The target is the conjugative transposon protein TcpC from Actinomyces.

Target sequence, possibly a single domain: MCGLAAGDQQVPVQAPVGDITTIAPGVGVPVVDGAGPGIRTGISRCFAHSPTGAVVASANWMKWFSSQQRLPEVITTLMAEGEDRDRLARQVDDGWDGSTTSPVGIKGFKVDVRSSDEVVVTLAVRTGRSSDEGLVSWPVLLRWENGDWKVVAPASNAWGQEPVASVAAGGFTEWNI

Starting minibinder sequence: MTKEEKKALRRRFREAREENEDRYERTKKRLKENPGDEELERERERAVRIRTIMLKYFFSDYEGAEIALKKV

The predicted pose of the binder on its target:
């Protein structure tokens, strides 16, 4: 384990201040000092046990997962253990041809702290080459497991994405990454 | 379903998404040249709706790809 201090336990009300680390051509993940990722070789991982750590973890997972970079490793490293993760891993093994793609853009986040070990970070995401139209909310359930924040796979193909009119209309804290 | 059929579904999803993005870009360009054209506005709106559907099932397994393709 990387040993990051838990840090501030307040729910962030502004975008975390940090940097972008390139993981592949055109694909970057956020790095926020004190919140993570504390390990940046291989699949970026090790986030502070805090709401801000969960926000940074969700965004890291989203960039890795949506770009299809090293999907089998992303699933085993960043996702919570269980039947739902294992099903997703098998589906990737069966249906993924090794291709990568551009990641989704993140435009904002909302946080619902359910406990010290369970947080929902809803990300406002978009895709497309030239437009801000088509914004979608994507709830990311995170559980503290094995000393890190892990994304919980859905029980089915339902991640819970819903269209949203704008960052403001959806009540998101703006974060452009 | 065989592994090959599953991979084909994911590939068709990716291709459909890319085709819709190309359609969206062409429609936006034509709207710059023809501001307010009602048919082009409807085409843009359809492309945005398809984009939203594709993102809802984005990076789903082969089952999600199948669902999205039926909706577009």
């Amino acid at each position: 384990m990387c040993g990051l201090a838990a840090g501030d336990q307040q729910v962030p009300v502004q975008a975390p201040v940090g940097d972008i680390t390139t993981i592949a051509p055109g694909v970057g993940v956020p790095v926020v000092d004190g919140a993570g990722p504390g390990i940046r070789t291989g699949i970026s991982r090790c986030f502070a046990h805090s709401p801000t750590g969960a926000v940074v973890a969700s965004a890291n997972w989203m960039k890795w997962f949506s770009s299809q970079q090293r999907l089998p490793e992303v699933i085993t490293t960043l996702m919570a253990e269980g039947e739902d993760r294992d099903r997703l891993a098998r589906q990737v093994d069966d249906g993924w041809d090794g291709s990568t793609t551009s990641p989704v853009g993140i435009k904002g986040f909302k946080v619902d702290v359910r406990s010290s070990d369970e947080v929902v970070v809803t990300l406002a995401v978009r895709t497309g080459r030239s437009s801000d139209e088509g914004l979608v909310s994507w709830p990311v359930l995170l559980r503290w497991e094995n000393g890190d924040w892990k994304v919980v796979a859905p029980a089915s193909n339902a991640w819970g994405q819903e269209p949203v009119a704008s960052v403001a209309a959806g009540g998101f804290t703006e974060w452009n990454i | 379903m065989t592994k090959e059929e599953k991979k084909a579904l994911r590939r068709r999803f990716r291709e459909a998404r890319e085709e819709n993005e190309d359609r969206y870009e062409r429609t936006k360009k034509r709207l710059k040249e023809n501001p307010g054209d009602e048919e082009l506005e409807r085409e843009r709106e359809r492309a945005v709706r398809i984009r939203t559907i594709m993102l809802k099932y984005f990076f789903s397994d082969y089952e999600g790809a199948e669902i999205a393709l039926k909706k577009v």

All structures and binding effects described here are computed predictions, not measurements.

Trial 1 makes the binder mutations L55Y and S60H. L55, on helix 2, lies against target R126 and V136 and forms a backbone hydrogen bond with Q161; loop residue S60 grazes target N157. Versus the starting design, the variant is predicted to be the weaker binder and is dropped. Y55 meets target V104, V125, T127 and W138, and H60 meets target F65 and V92. Placing polar groups against these largely nonpolar surfaces may be costly, though neither mutation is tested alone.

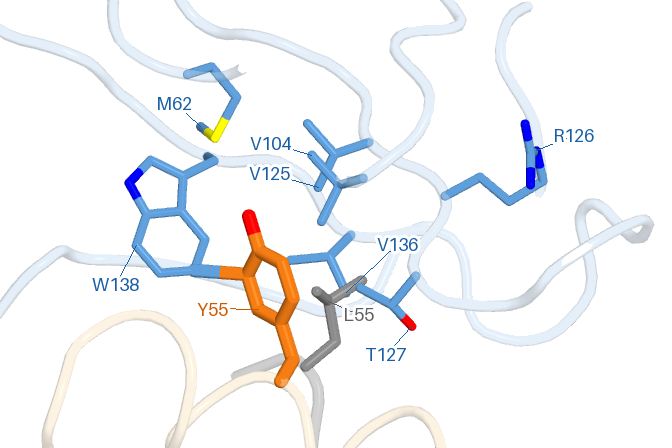
L55Y, with the old side chain gray, the new one orange, and target residues including V104, V125 and W138 blue. Throughout, dashed lines are the polar contacts of just the one model drawn; the discussion ignores those that don't recur across predictions.

Trial 2 introduces V48F where the binder's valine rests against target E133. The mutation is expected to be a major setback and is discarded. No reliable binding pose emerges, suggesting too little room for a ring.

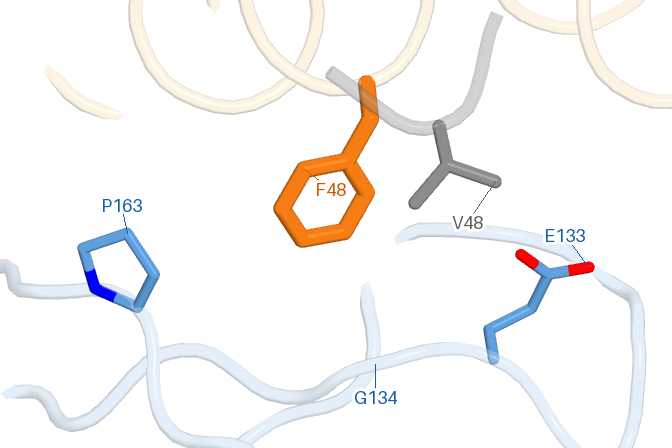
V48F beside target E133, G134 and P163.

Trial 3 tests R10Y on helix 1, where the arginine hydrogen-bonds to target Q68 and touches G95. The predicted effect on binding is favorable, making this the best design so far. Y10 keeps the G95 contact and both packs against and hydrogen-bonds to target Q91, as binder Y62 now does too. Tyrosine may suit this site by combining a flat surface with a polar tip.

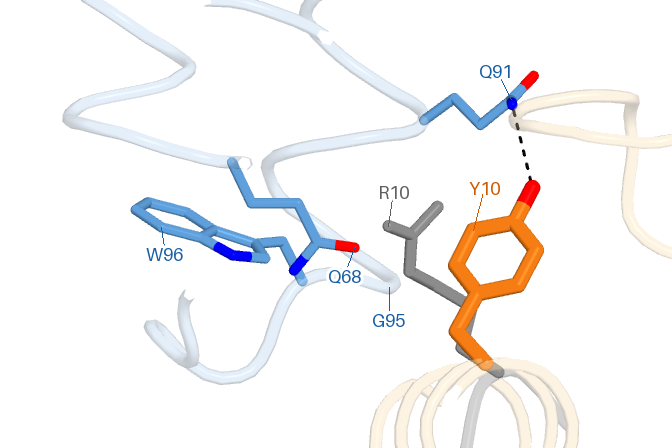
R10Y among target Q68, Q91, G95 and W96.

Trial 4 adds K6Q and F58P to the R10Y design. Binder K6 forms a salt bridge with target D94, while F58 contacts target S66 and W138. The pair is predicted to be strongly unfavorable for binding and is dropped. Q6 touches D94 without the charge pairing, and P58 meets target F65 and W159. The lost salt bridge, the missing aromatic ring and proline's tendency to disrupt helices could each contribute.

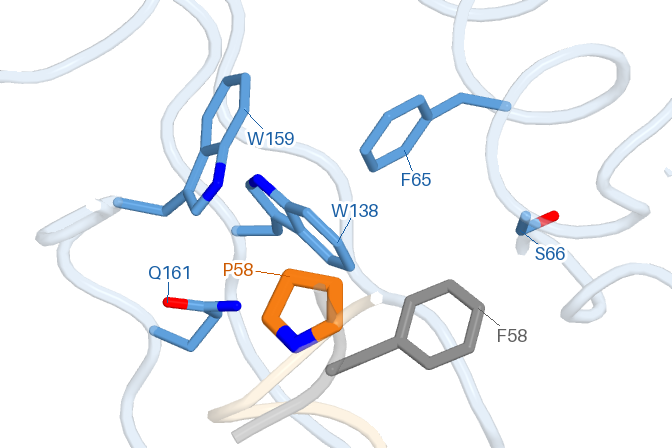
F58P near target F65, S66, W138 and W159.

Trial 5 makes R44H, replacing a helix 2 arginine that lies against target E133 in a salt bridge. The computed change in binding is a large decrease, so R44 stays. H44 contacts target R129 instead, the binder shifts, and its K3 and K6 lose contacts with target D94. Histidine, shorter and mostly uncharged, probably cannot hold the glutamate.

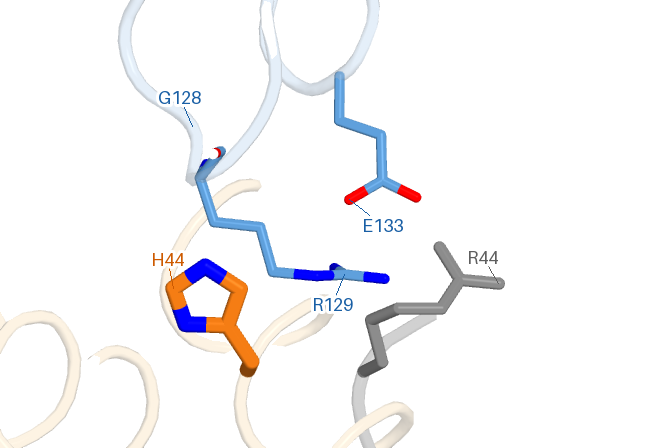
R44H with target G128, R129 and E133.

Trial 6 combines R17T and V48S. Binder R17 hydrogen-bonds to target T101, and V48 touches target E133. Versus the best design so far, the variant is predicted to be the weaker binder and is set aside. S48 adds a hydrogen bond to E133, but T17 has no lasting partner. The new bond may not repay the loss of arginine's reach or valine's nonpolar surface.

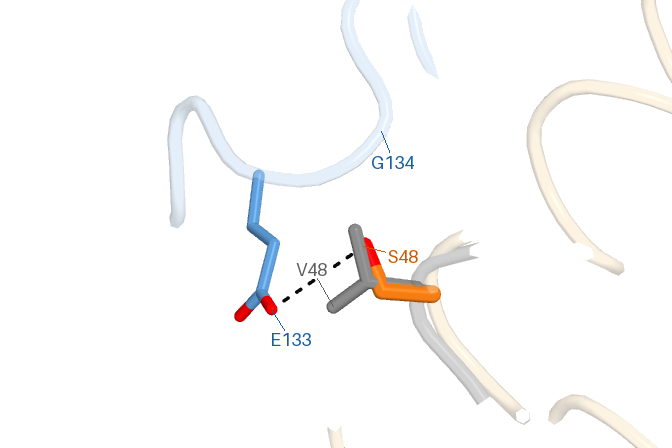
V48S beside target E133 and G134.

Trial 7 tests Y24N on helix 1, where the tyrosine hydrogen-bonds to target S131 and covers both S131 and E133. This is modelled as a severe setback, and Y24 is retained. N24 hydrogen-bonds to target E133 but loses the packing, suggesting that a small polar group cannot substitute for the ring against this loop.

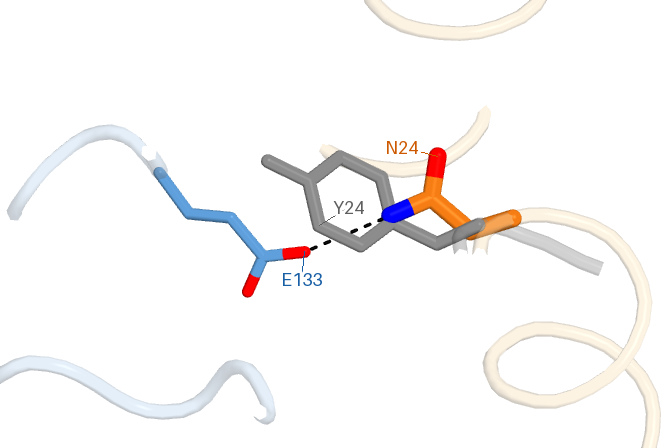
Y24N near target E133, with the old binder superimposed on the new pose.

Trial 8 pairs R17F with T52F. Binder R17 bonds to target T101, while T52, on helix 2, touches target P163. The modelled effect on binding is unfavorable, and neither is kept. F17 reaches target T127, and F52 spreads over target V136, Q161, E162 and P163. The added packing may be outweighed by lost hydrogen bonds, including those to target T101 and Q91.

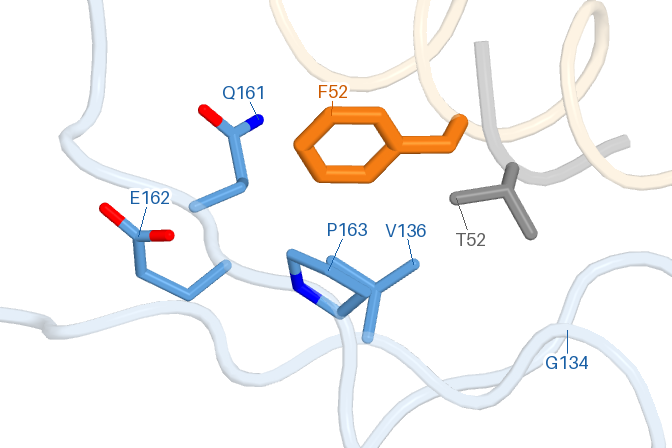
T52F among target V136, Q161, E162 and P163.

Trial 9 makes R17A and F58V, replacing the binder's partners for target T101 and for target S66 and W138, respectively. Together they are expected to be very unfavorable for binding and are dropped. A17 makes no stable contact, and V58 retains only W138. Both side chains may be too short, though their effects cannot be separated.

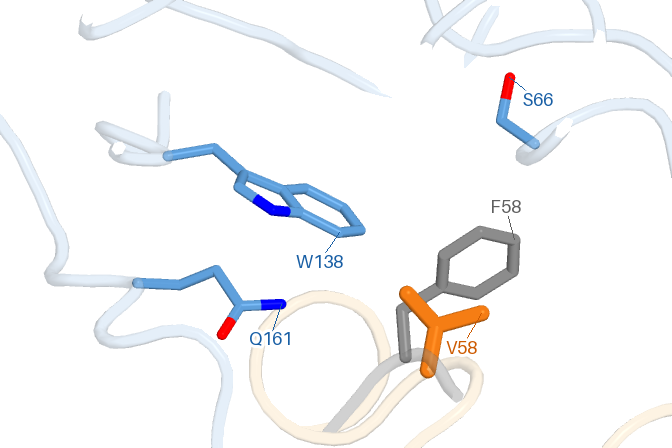
F58V with target S66, W138 and Q161.

Trial 10 combines V48K and R51Y on helix 2. V48 touches target E133; R51 hydrogen-bonds to the target backbone at T127 and E133 and lies against T127 and G134. Predicted binding decreases sharply, so both are discarded. Without a dependable pose the cause is uncertain, but crowding at position 48 and the loss of arginine's hydrogen bonds are plausible.

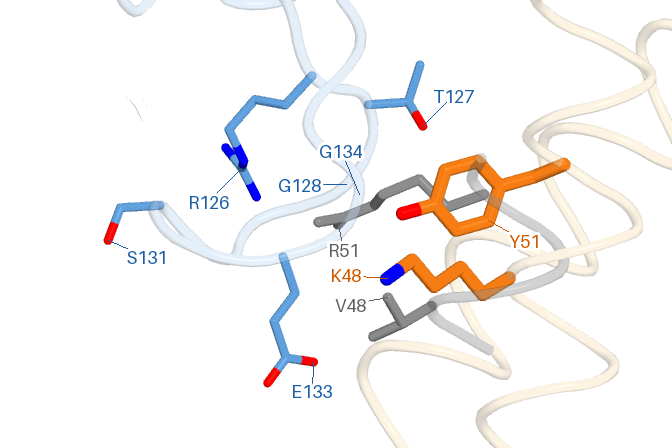
R51Y and V48K near target T127, G128, E133 and G134.

Trial 11 introduces Y10L and R44S. Binder Y10 engages target Q91 and G95, and R44 pairs with target E133. Versus the best design so far, this is expected to be a much weaker binder and is not kept. Its placement is too uncertain to assign contacts, but leucine cannot supply tyrosine's hydrogen bond, nor serine a salt bridge, and either loss might matter.

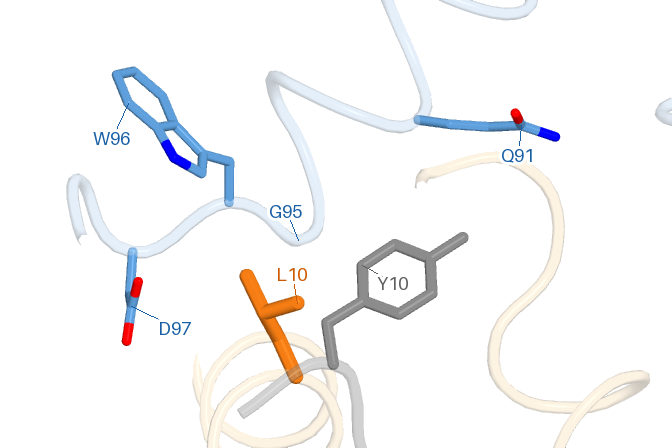
Y10L near target Q91, G95, W96 and D97.

Trial 12 makes R44K, again replacing the arginine paired with target E133. The mutation is predicted to be a large setback, and arginine stays. K44 preserves the salt bridge but not the packing, and binder contacts with target D94 and Q91 are lost elsewhere. Positive charge alone appears insufficient; arginine's longer reach and flat end group may help position the binder.

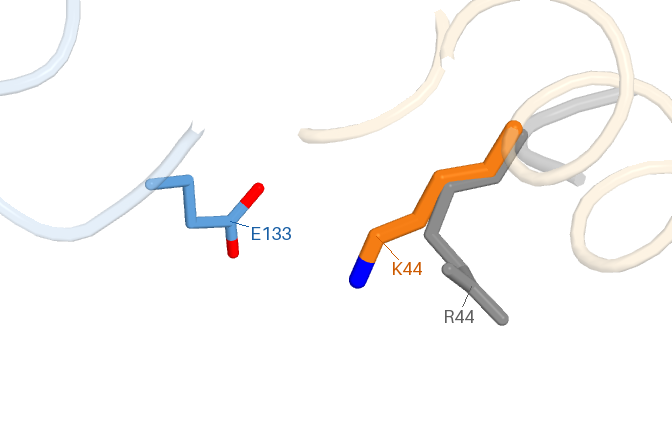
R44K beside target E133, with the old binder overlaid on the new pose.

Trial 13 tests F58D, where the binder's ring contacts target S66 and W138. The computed effect on binding is strongly unfavorable, so F58 remains. D58 only brushes target W138 and W159. A short, charged side chain probably suits these aromatic neighbors poorly, and a need for a large nonpolar residue also fits the proline and valine variants.

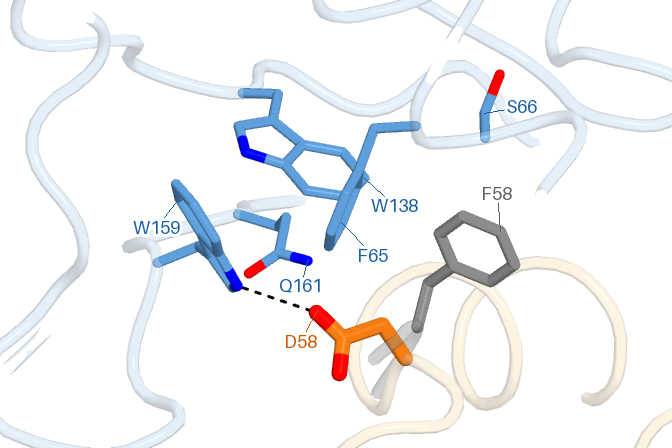
F58D among target F65, S66, W138 and W159.

Trial 14 combines L55F and D61M. Binder L55 contacts target V125, R126, T127, V136 and Q161, while loop residue D61 touches target N157. The pair is predicted to be highly favorable for binding and joins R10Y in the best design so far. F55 settles against target V104, V125, T127 and W138, and M61 against target Q91, V92 and W96. Binder Y10 switches its hydrogen bond from target Q91 to Q68.

Better coverage of two largely hydrophobic patches is a plausible reason, although neither mutation can be credited alone. F55 has the same partners as Y55 in trial 1, so the differing outcomes could reflect the tyrosine hydroxyl or the accompanying mutations.

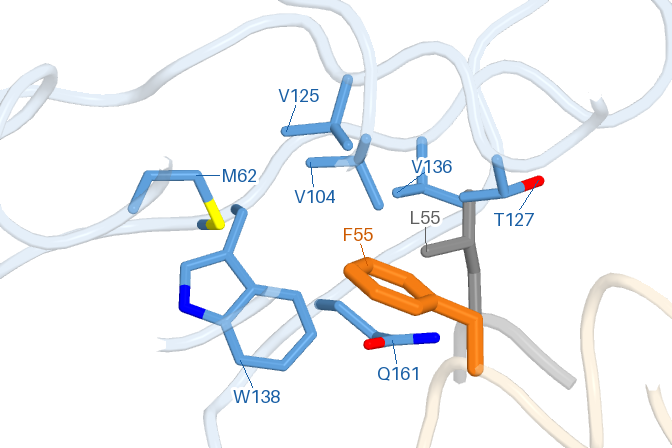
L55F among target V104, V125, T127 and W138.

Trial 15 adds K56E to this design, where the helix 2 lysine rests on target Q161. Predicted binding is essentially unchanged, and K56 is kept. E56 contacts target A158, W159 and Q161 and hydrogen-bonds to the backbone from W159 to Q161. The cost of stripping water from a carboxylate may cancel these gains.

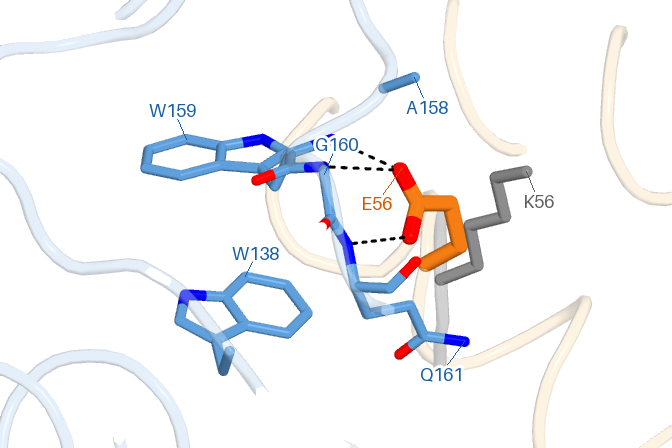
K56E beside target A158, W159, G160 and Q161.

Trial 16 makes E25D on helix 1, where the glutamate only skims target R129 and S130. Versus the best design so far, the variant is predicted to bind about equally well and is not adopted. D25 gains a salt bridge with R129, perhaps adding little because binder E18 and D22 already pair with that arginine.

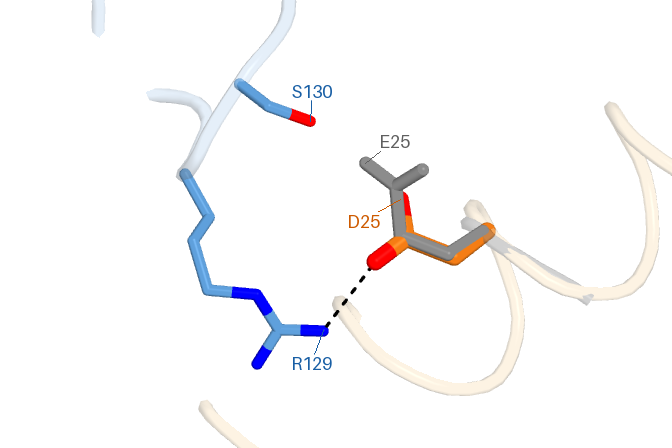
E25D near target R129 and S130.

The best design overall carries R10Y, L55F and D61M. Its interface is modelled with confidence, and it is predicted to bind far better than the starting design.

Final sequence: MTKEEKKALYRRFREAREENEDRYERTKKRLKENPGDEELERERERAVRIRTIMFKYFFSMYEGAEIALKKV

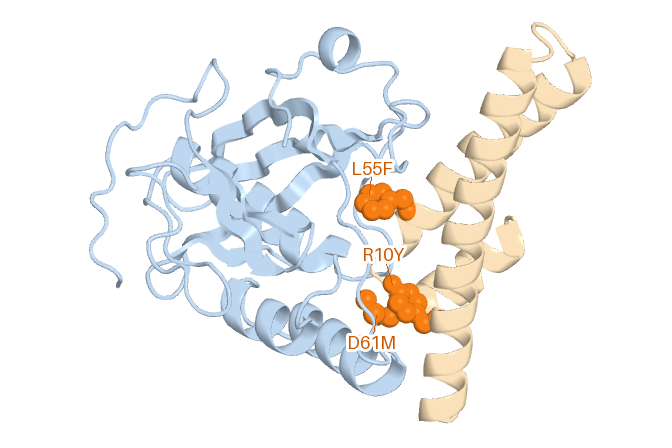
The final complex, with the target pale blue, the binder pale orange, and the R10Y, L55F and D61M side chains as orange spheres.

Against this target, the predictions favor large hydrophobic side chains at the end of binder helix 2 and in the following loop. F55 and M61, supported as a pair, cover the target patches around V104 and W138 and around V92 and W96. Phenylalanine is preferred at binder position 58, and F59, never varied, contacts target W61, M62, F65 and W159.

Around target E133, the predictions favor binder Y24, arginine specifically at 44 and a compact valine at 48. Binder R51 also appears worth keeping, though it is changed only alongside V48. On helix 1, tyrosine is preferred to arginine at 10, while basic residues face target D93, D94 and D97 and acidic residues face target R129.

The changes to avoid are added bulk at binder position 48, a small polar residue at 24, a small or charged residue at 58, and even the conservative lysine at 44. Extra polar contacts at 25 and 56 bring no clear predicted gain.